# Mutations in a minibinder against a type III effector

The target was a type III effector from Alteromonadaceae.

Target sequence: MSYTRLEELVAHLSEAPNTIAFGDVISLIDNTFFFTPTAFENGVIKNQENQNNGSCKLLALGQYLDLSNEQTLALFGSFYRDDVLNHPEGDDHGNIRNFMQTGHAGVTFEQFPLVLKG

Starting binder sequence: QRGYSPEEAAASRFFMRVNRFRYSPEFQRVRDERFREAFKAFRRRVLGYVARIFSGKASRAEARRLVAEMETALGKELDELQARAEELLRRQ

Backbone model:
């Protein structure tokens, strides 16, 4: 489902979070915010500027909207639901897997990467 | 053209007003933890209104009532929180 407004994503998270698509959320972010690539920490994961920009955007959106840890994980779509949850011993998607451990409390940005357009 | 109802449009305007303050330089300078927690709780309540209105599951009457509450009660709360932030900054 494509989004035109942040409010549509908020409603989707409330109604059917397991049907959220990663690409739809990224598109919403790119249409809604100016994104500045920035270094960020996620628990033990240290991300350099321009490293893992998808995670940078989604974790920042979760903070921007004050989403719970679980709501923020839902934004990753099938990368979370399928790739991570169906393979608990896997080593891919390190930012998703680490966010499951430390949540928002473990996430700090060198500079907040999202500025609302308009 | 957009197909958004007047209630959806009004809710969106209020939500954006709340977000613009939350991410303003003014808000970022407030150090008081009790204020920050109070604003976080207020904003989560606003998100609940938004979720209900944009879900499409609220009746017309319910959506109008929720918007009226946003424009009156929640609008007054936002004004009071903004005034509180200004006062806290003067003390810092």
């Amino acid at each position: 489902m494509s989004y035109t407004r942040l409010e549509e994503l908020v409603a989707h998270l409330s109604e059917a979070p397991n049907t959220i698509a990663f690409g739809d959320v990224i598109s919403l972010i790119d249409n809604t915010f100016f994104f500045t690539p920035t270094a960020f920490e996620n628990g033990v994961i240290k991300n350099q500027e321009n490293q893992n920009n998808g995670s940078c955007k989604l974790l920042a959106l979760g903070q921007y909207l004050d989403l719970s840890n679980e709501q923020t994980l839902a934004l990753f779509g099938s990368f979370y639901r399928d790739d991570v949850l169906n393979h608990p011993e896997g080593d891919d998607h390190g930012n998703i897997r680490n966010f499951m451990q430390t949540g928002h409390a473990g996430v700090t940005f060198e500079q907040f990467p999202l500025v609302l357009k308009g | 053209q957009r197909g958004y109802s007047p209630e959806e449009a009004a809710a969106s305007r209020f939500f954006m007003r709340v977000n613009r303050f939350r991410y303003s330089p003014e808000f970022q300078r407030v150090r008081d933890e009790r204020f920050r927690e109070a604003f976080k709780a207020f904003r989560r309540r606003v998100l609940g209104y938004v979720a209900r209105i944009f879900s499409g599951k609220a009746s017309r009457a319910e959506a109008r009532r929720l918007v009226a509450e946003m424009e009156t009660a929640l609008g007054k709360e936002l004004d009071e929180l903004q005034a509180r932030a200004e006062e806290l900054l003067r003390r810092q």

All structures and outcomes here were computed, so each verdict reflects a predicted interface and not a measured affinity.

## F15Y

F15Y ranked far worse than the starting design, which served as the baseline. In binder helix 1, Phe15 had rested against target Glu7 and Leu65, but the variant could not be placed reliably. Tyrosine adds only a hydroxyl, which may have lacked room or a hydrogen-bond partner there.

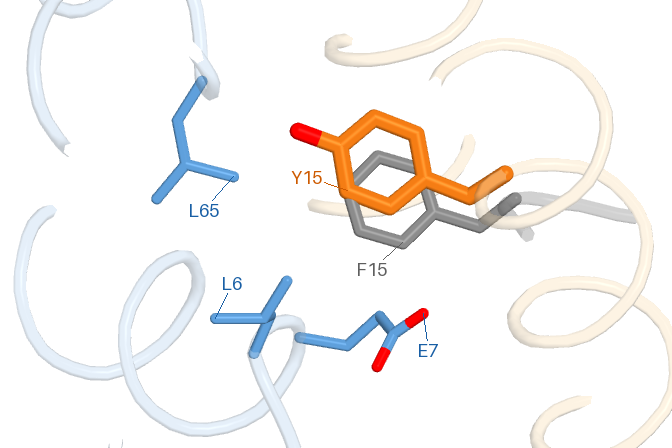
F15Y beside target Leu6, Glu7 and Leu65, with the old side chain in gray, the new one in orange and target residues in blue. Only one of the repeated predictions is pictured each time, with dashes for its possible hydrogen bonds; the text follows the consensus of the predictions, so the two can differ.

## S12E/E87Q

S12E/E87Q was predicted to be severely damaging. Binder Ser12 had hydrogen-bonded to target Arg5 and Glu7, while Glu87 in binder helix 4 had no consistent partner. No dependable binding mode emerged. A longer, acidic side chain at position 12 could have been repelled by target Glu7, although the mutations were not separated.

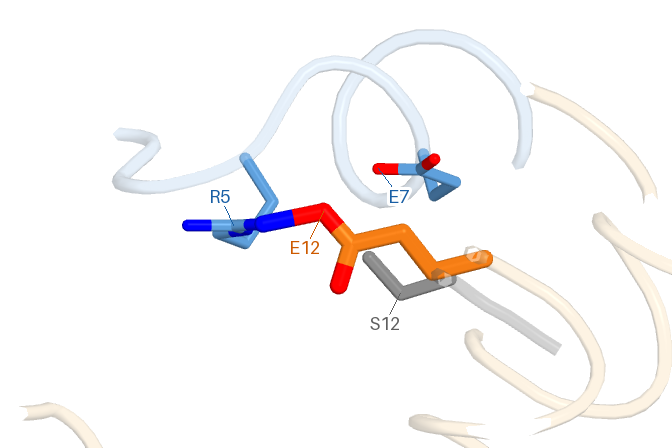
S12E with target Arg5 and Glu7.

## R2A/S12P

R2A/S12P ranked lower than the baseline, and its placement was uncertain. Arg2, in the binder's opening loop, had made no lasting target contact. Proline lacks the hydroxyl of binder Ser12 and can distort a helix, so it may have disturbed the bonds to target Arg5 and Glu7, though R2A could also have contributed.

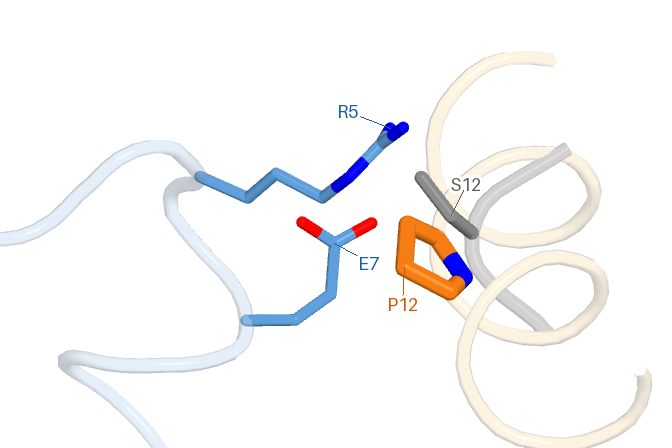
S12P laid onto the baseline pose, near target Arg5 and Glu7.

## R2E/L47E

R2E/L47E was far inferior by the score. Leu47, in binder helix 3, had made a hydrophobic contact with target Val10, and the variant yielded no convincing complex. Burying a carboxylate beside valine would probably be costly, but the charge reversal at binder position 2 confounded that reading.

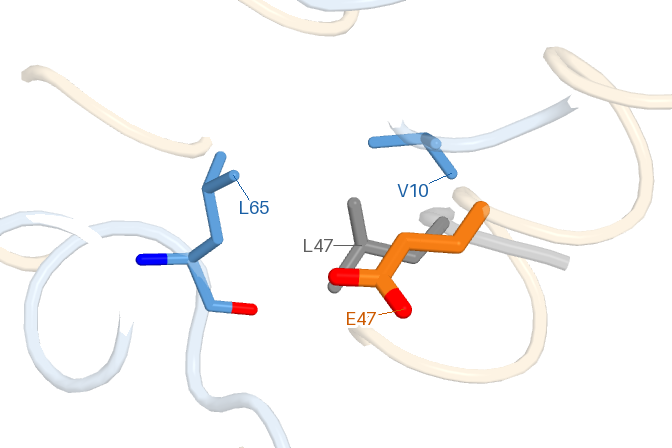
L47E with target Val10 and Leu65.

## Y4K/L47W/V50N

Y4K/L47W/V50N was expected to hurt badly. Binder Tyr4 had lain against target Arg5 and Glu8, hydrogen-bonding to the latter, while binder Leu47 and Val50 had touched target Val10 and Glu7, respectively. The new contacts could not be established. Lysine near an arginine, a bulky indole and the loss of a nonpolar side chain were all plausible liabilities.

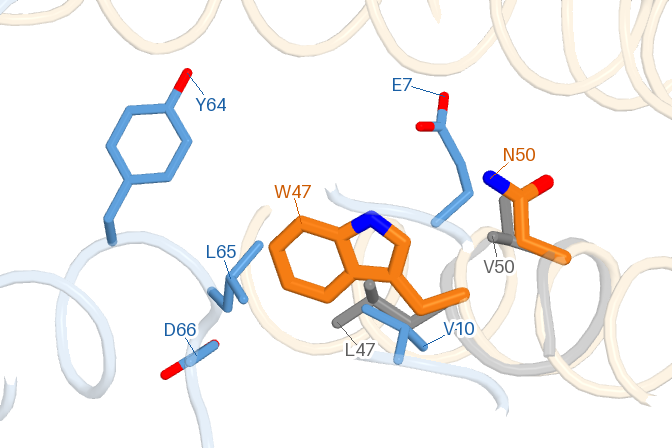
L47W/V50N superimposed on the baseline pose, with target Glu7, Val10, Tyr64, Leu65 and Asp66.

## K57G

K57G ranked worse. Lys57, in the loop after binder helix 3, had leaned against target Glu15, and the variant had no well-defined position on the target. Glycine removed a positive side chain near that acid and may also have loosened the loop.

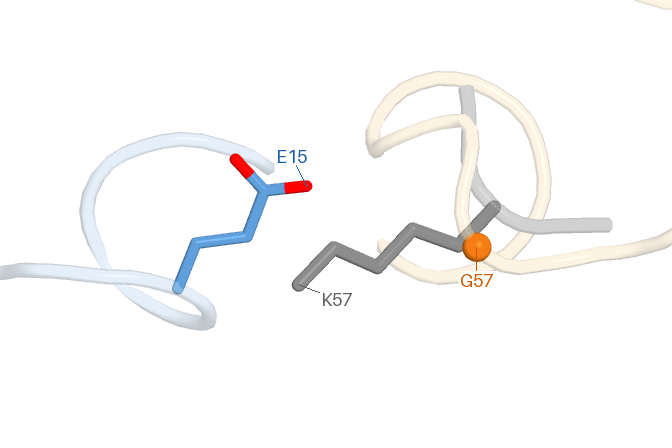
K57G beside target Glu15.

## Y4Q/N19D

With Y4Q/N19D, the design ranked far lower and gave no trustworthy complex. The binder lost the ring that had met target Arg5 and Glu8, while its helix 1 residue Asn19, which had touched target Tyr64, became an acid. A partly buried charge may have been unfavorable, but neither mutation was tested alone.

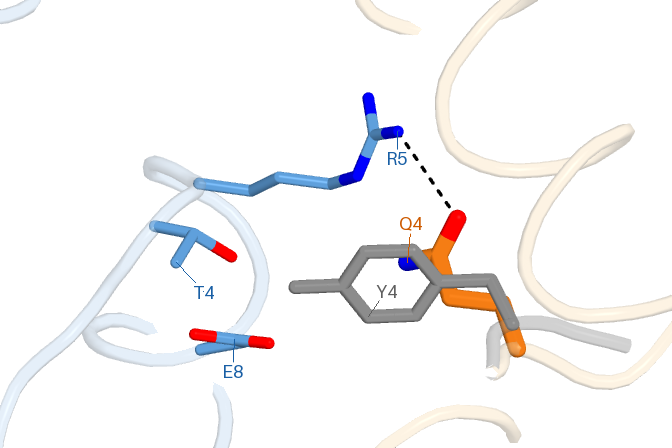
Y4Q with target Thr4, Arg5 and Glu8.

## Y4D

Y4D was predicted to be tolerated, ranking about level with the baseline. Binder Asp4 formed a salt bridge with target Arg5 in place of tyrosine's packing and its hydrogen bond to target Glu8. The charge pair apparently offset those losses, but the mutation was not kept.

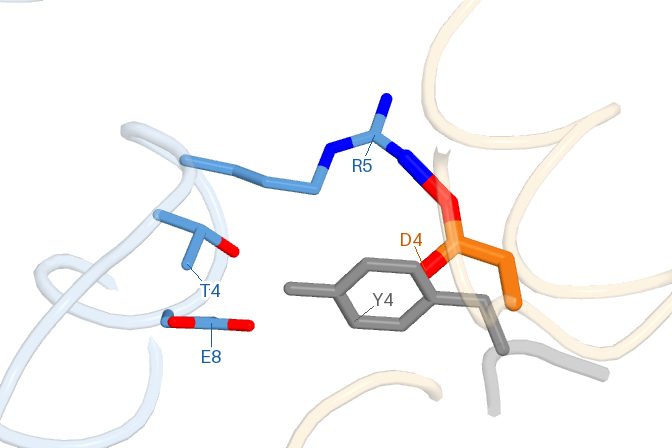
Y4D with target Thr4, Arg5 and Glu8.

## N19W/R44L

N19W/R44L was inferior by the score. Binder Asn19 had contacted target Tyr64, and binder Arg44 had formed a salt bridge with target Asp66. The variant's binding mode was unresolved. Tryptophan may have crowded the tyrosine, and leucine could not supply the lost charge.

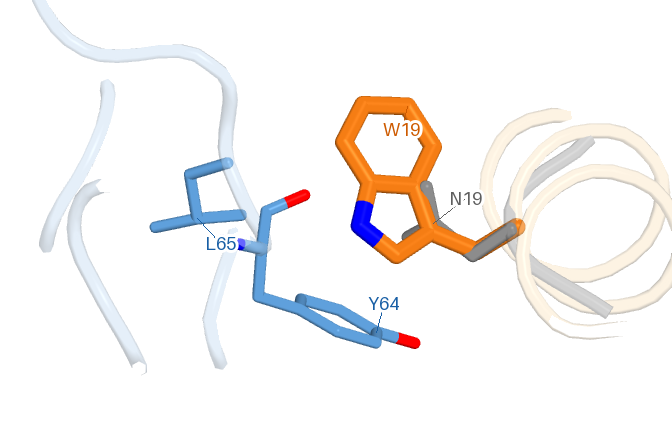
N19W overlaid on the baseline pose, beside target Tyr64 and Leu65.

## R43E/S55T

R43E/S55T was predicted to be highly damaging. Binder Arg43 had hydrogen-bonded to the backbone of target Tyr64 and lain along target Leu65, while binder Ser55 had touched target Glu15. No reliable arrangement was found. A carboxylate cannot donate arginine's hydrogen bond and might repel target Asp66, though an effect of S55T remained possible.

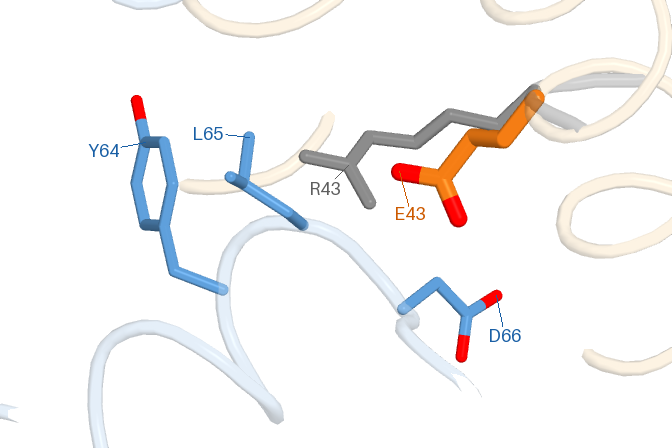
R43E laid onto the baseline pose, with target Tyr64, Leu65 and Asp66.

## Y23Q

Y23Q ranked far better and became the baseline. In binder helix 1, Tyr23 had rested on target Tyr64 and hydrogen-bonded to the backbone of target Gln63 and Tyr64. Gln23 bonded instead to the backbone of Leu116, in a target strand. The slimmer, flexible amide probably suited that strand's backbone groups better than a rigid phenol did.

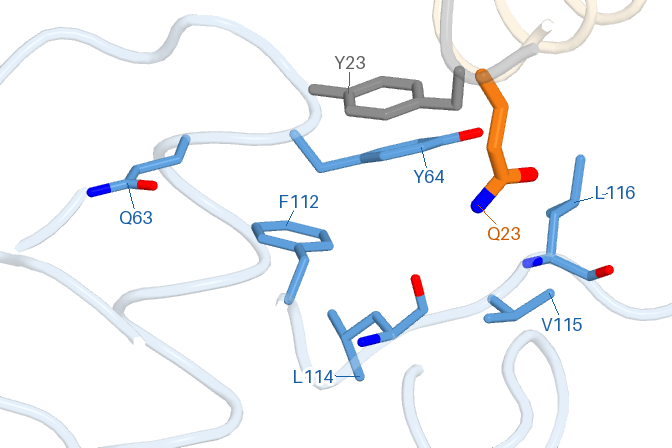
Y23Q among target Gln63, Tyr64, Leu114, Val115 and Leu116.

## L47Y

Added to the new baseline, L47Y ranked far lower. Binder Leu47 had sat against target Val10, whereas the tyrosine variant could not be positioned with confidence. This single mutation suggested that the site favored a compact aliphatic group over a large ring with a polar tip.

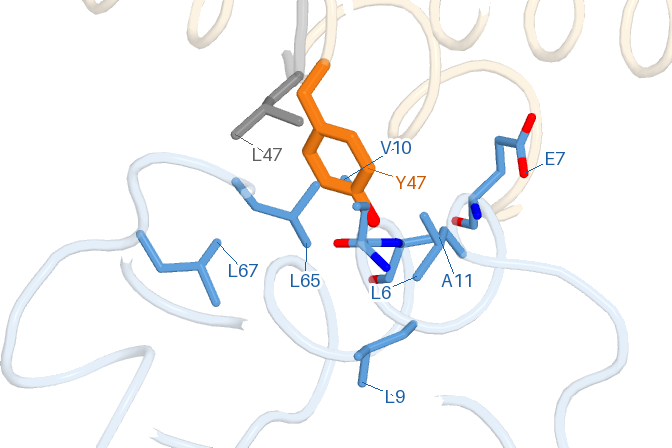
L47Y superimposed on the baseline pose, with target residues including Glu7, Val10 and Leu65.

## R2N/N19M/L47T

R2N/N19M/L47T was expected to hurt. Binder position 2 lost a salt bridge that it had made with target Glu8 in this baseline. Binder Met19 reached target Leu65 as well as Tyr64, and binder Thr47 still touched target Val10. Elsewhere, binder Val50 parted from that valine, and binder Arg44 lost its hydrogen bond to the target Asp66 backbone. These losses may have outweighed methionine's wider reach.

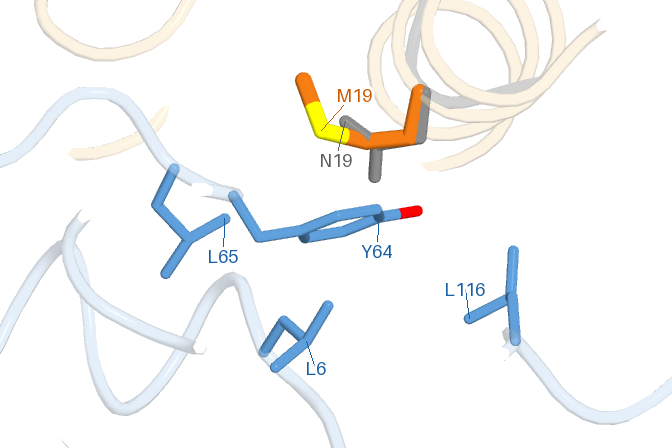
N19M with target Leu6, Tyr64, Leu65 and Leu116.

## N19L/R43Q

N19L/R43Q was predicted to be advantageous and joined Y23Q in the baseline. Binder Leu19 stayed against target Tyr64 and added a hydrogen bond to it through its own backbone. Binder Gln43 gave up arginine's packing with target Leu65 and salt bridge with target Asp66, but bonded to the backbone of both target Tyr64 and Leu65.

Nearby, binder Arg22 gained packing with target Tyr64 and a hydrogen bond to its backbone, and binder Gln23 met target Val115. Binder Arg44 lost its bond to the target Asp66 backbone. A closer fit around target Tyr64 seemed likely, although neither mutation could be credited alone.

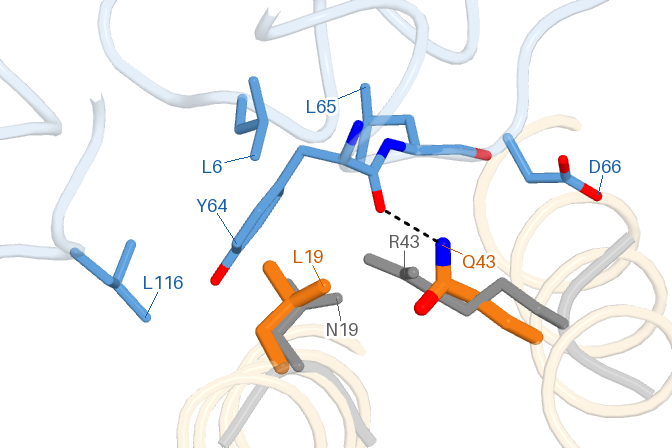
N19L/R43Q with target Leu6, Tyr64, Leu65, Asp66 and Leu116.

## G3V/Q43N/V50I

G3V/Q43N/V50I was superior by the score and was carried forward. Binder position 3 had no persistent target contact before or after. The shorter Asn43 kept the binder's bond to the target Leu65 backbone and exchanged the one to target Tyr64 for one to target Asp66. Binder Arg44 switched from a salt bridge with that aspartate to a hydrogen bond with its backbone. Binder Ile50 touched target Glu7 and Val10 as valine had, perhaps filling the space more fully. The individual contributions remained unknown.

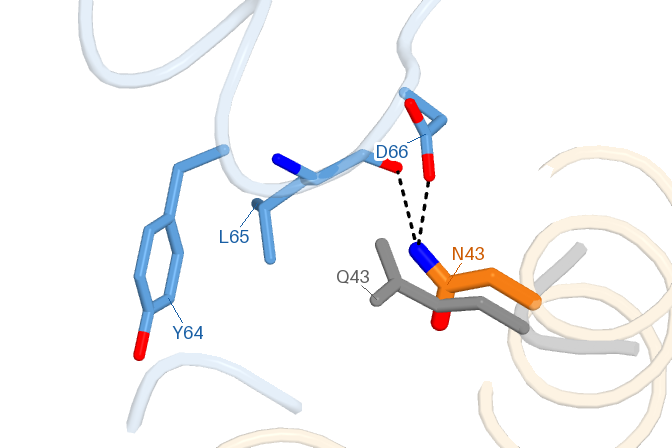
Q43N beside target Tyr64, Leu65 and Asp66.

## Y4E/L19F

Y4E/L19F ranked far worse. Binder Glu4 traded tyrosine's contacts for a salt bridge with target Arg5. Binder Phe19 touched target Tyr64 and Leu65 but lacked leucine's backbone hydrogen bond. Although binder Phe15 reached target Leu6, binder Ser12 lost its bond to target Arg5, and binder Gln23 no longer nestled against target Val115 and Leu116. Since an acid at position 4 had been tolerated earlier, crowding by the new ring was the likelier cause, though unproven.

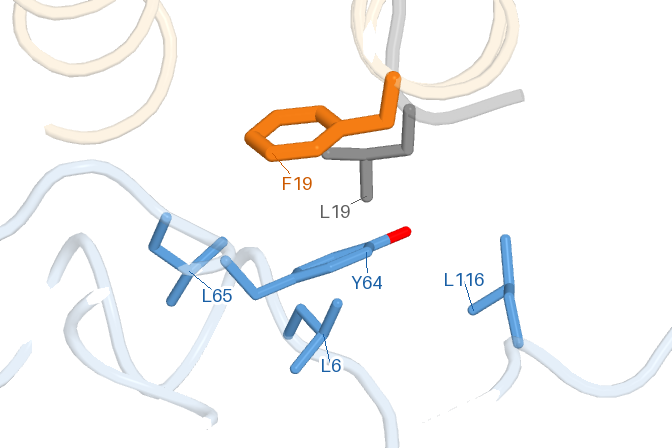
L19F with target Leu6, Tyr64, Leu65 and Leu116.

## K40R/N43S

K40R/N43S left the ranking essentially unchanged and was not adopted. Binder Arg40 lay against target Asp66 as lysine had. Binder Ser43 touched and hydrogen-bonded to that aspartate but lost the bond to the target Leu65 backbone, while binder Leu19 gained contact with that leucine. These small exchanges appeared to cancel.

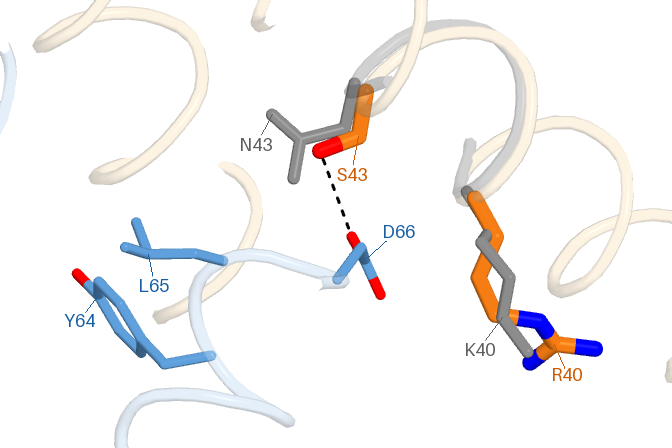
K40R/N43S with target Tyr64, Leu65 and Asp66.

## G3V/N19L/Y23Q/R43N/V50I

The best design overall carried G3V/N19L/Y23Q/R43N/V50I relative to the start. It ranked far higher than the starting binder, and its interface was predicted with confidence.

Final binder sequence: QRVYSPEEAAASRFFMRVLRFRQSPEFQRVRDERFREAFKAFNRRVLGYIARIFSGKASRAEARRLVAEMETALGKELDELQARAEELLRRQ

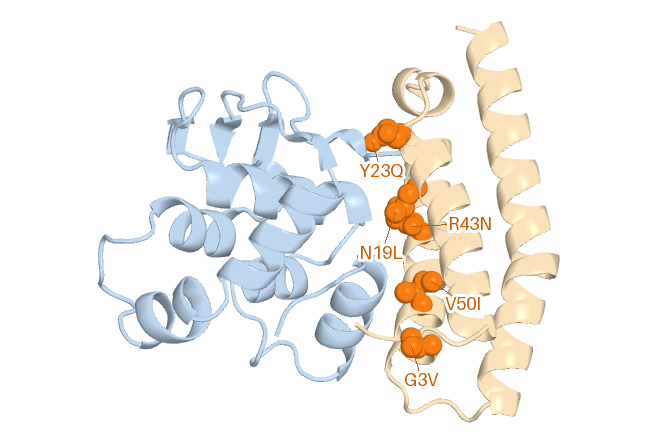
The whole final complex, with the target in pale blue, the binder in pale orange and side chains that differ from the start as orange spheres.

Binder helices 1 and 3 carried most of the interface. On helix 1, the predictions favored a small hydrogen-bonding serine at 12 beside target Arg5 and Glu7, phenylalanine at 15 against target Glu7, and leucine at 19 with arginine at 22 around target Tyr64. The clearest preference was for glutamine over tyrosine at 23, reaching the target strand at Val115 and Leu116.

On helix 3, they favored aliphatic Leu47, Ile50 and Ala51 around target Val10, and a neutral polar residue at 43, flanked by basic residues at 40 and 44, near target Asp66. In the binder's loops, lysine was preferred to glycine at 57 beside target Glu15, while position 4 accepted tyrosine or aspartate near target Arg5.

The predictions argued most directly against tyrosine at binder positions 15 and 47 and glycine at 57. With less certainty, because the mutations came in combinations, they also disfavored acids at 12, 19, 43 and 47, proline at 12, and large aromatic rings at 19.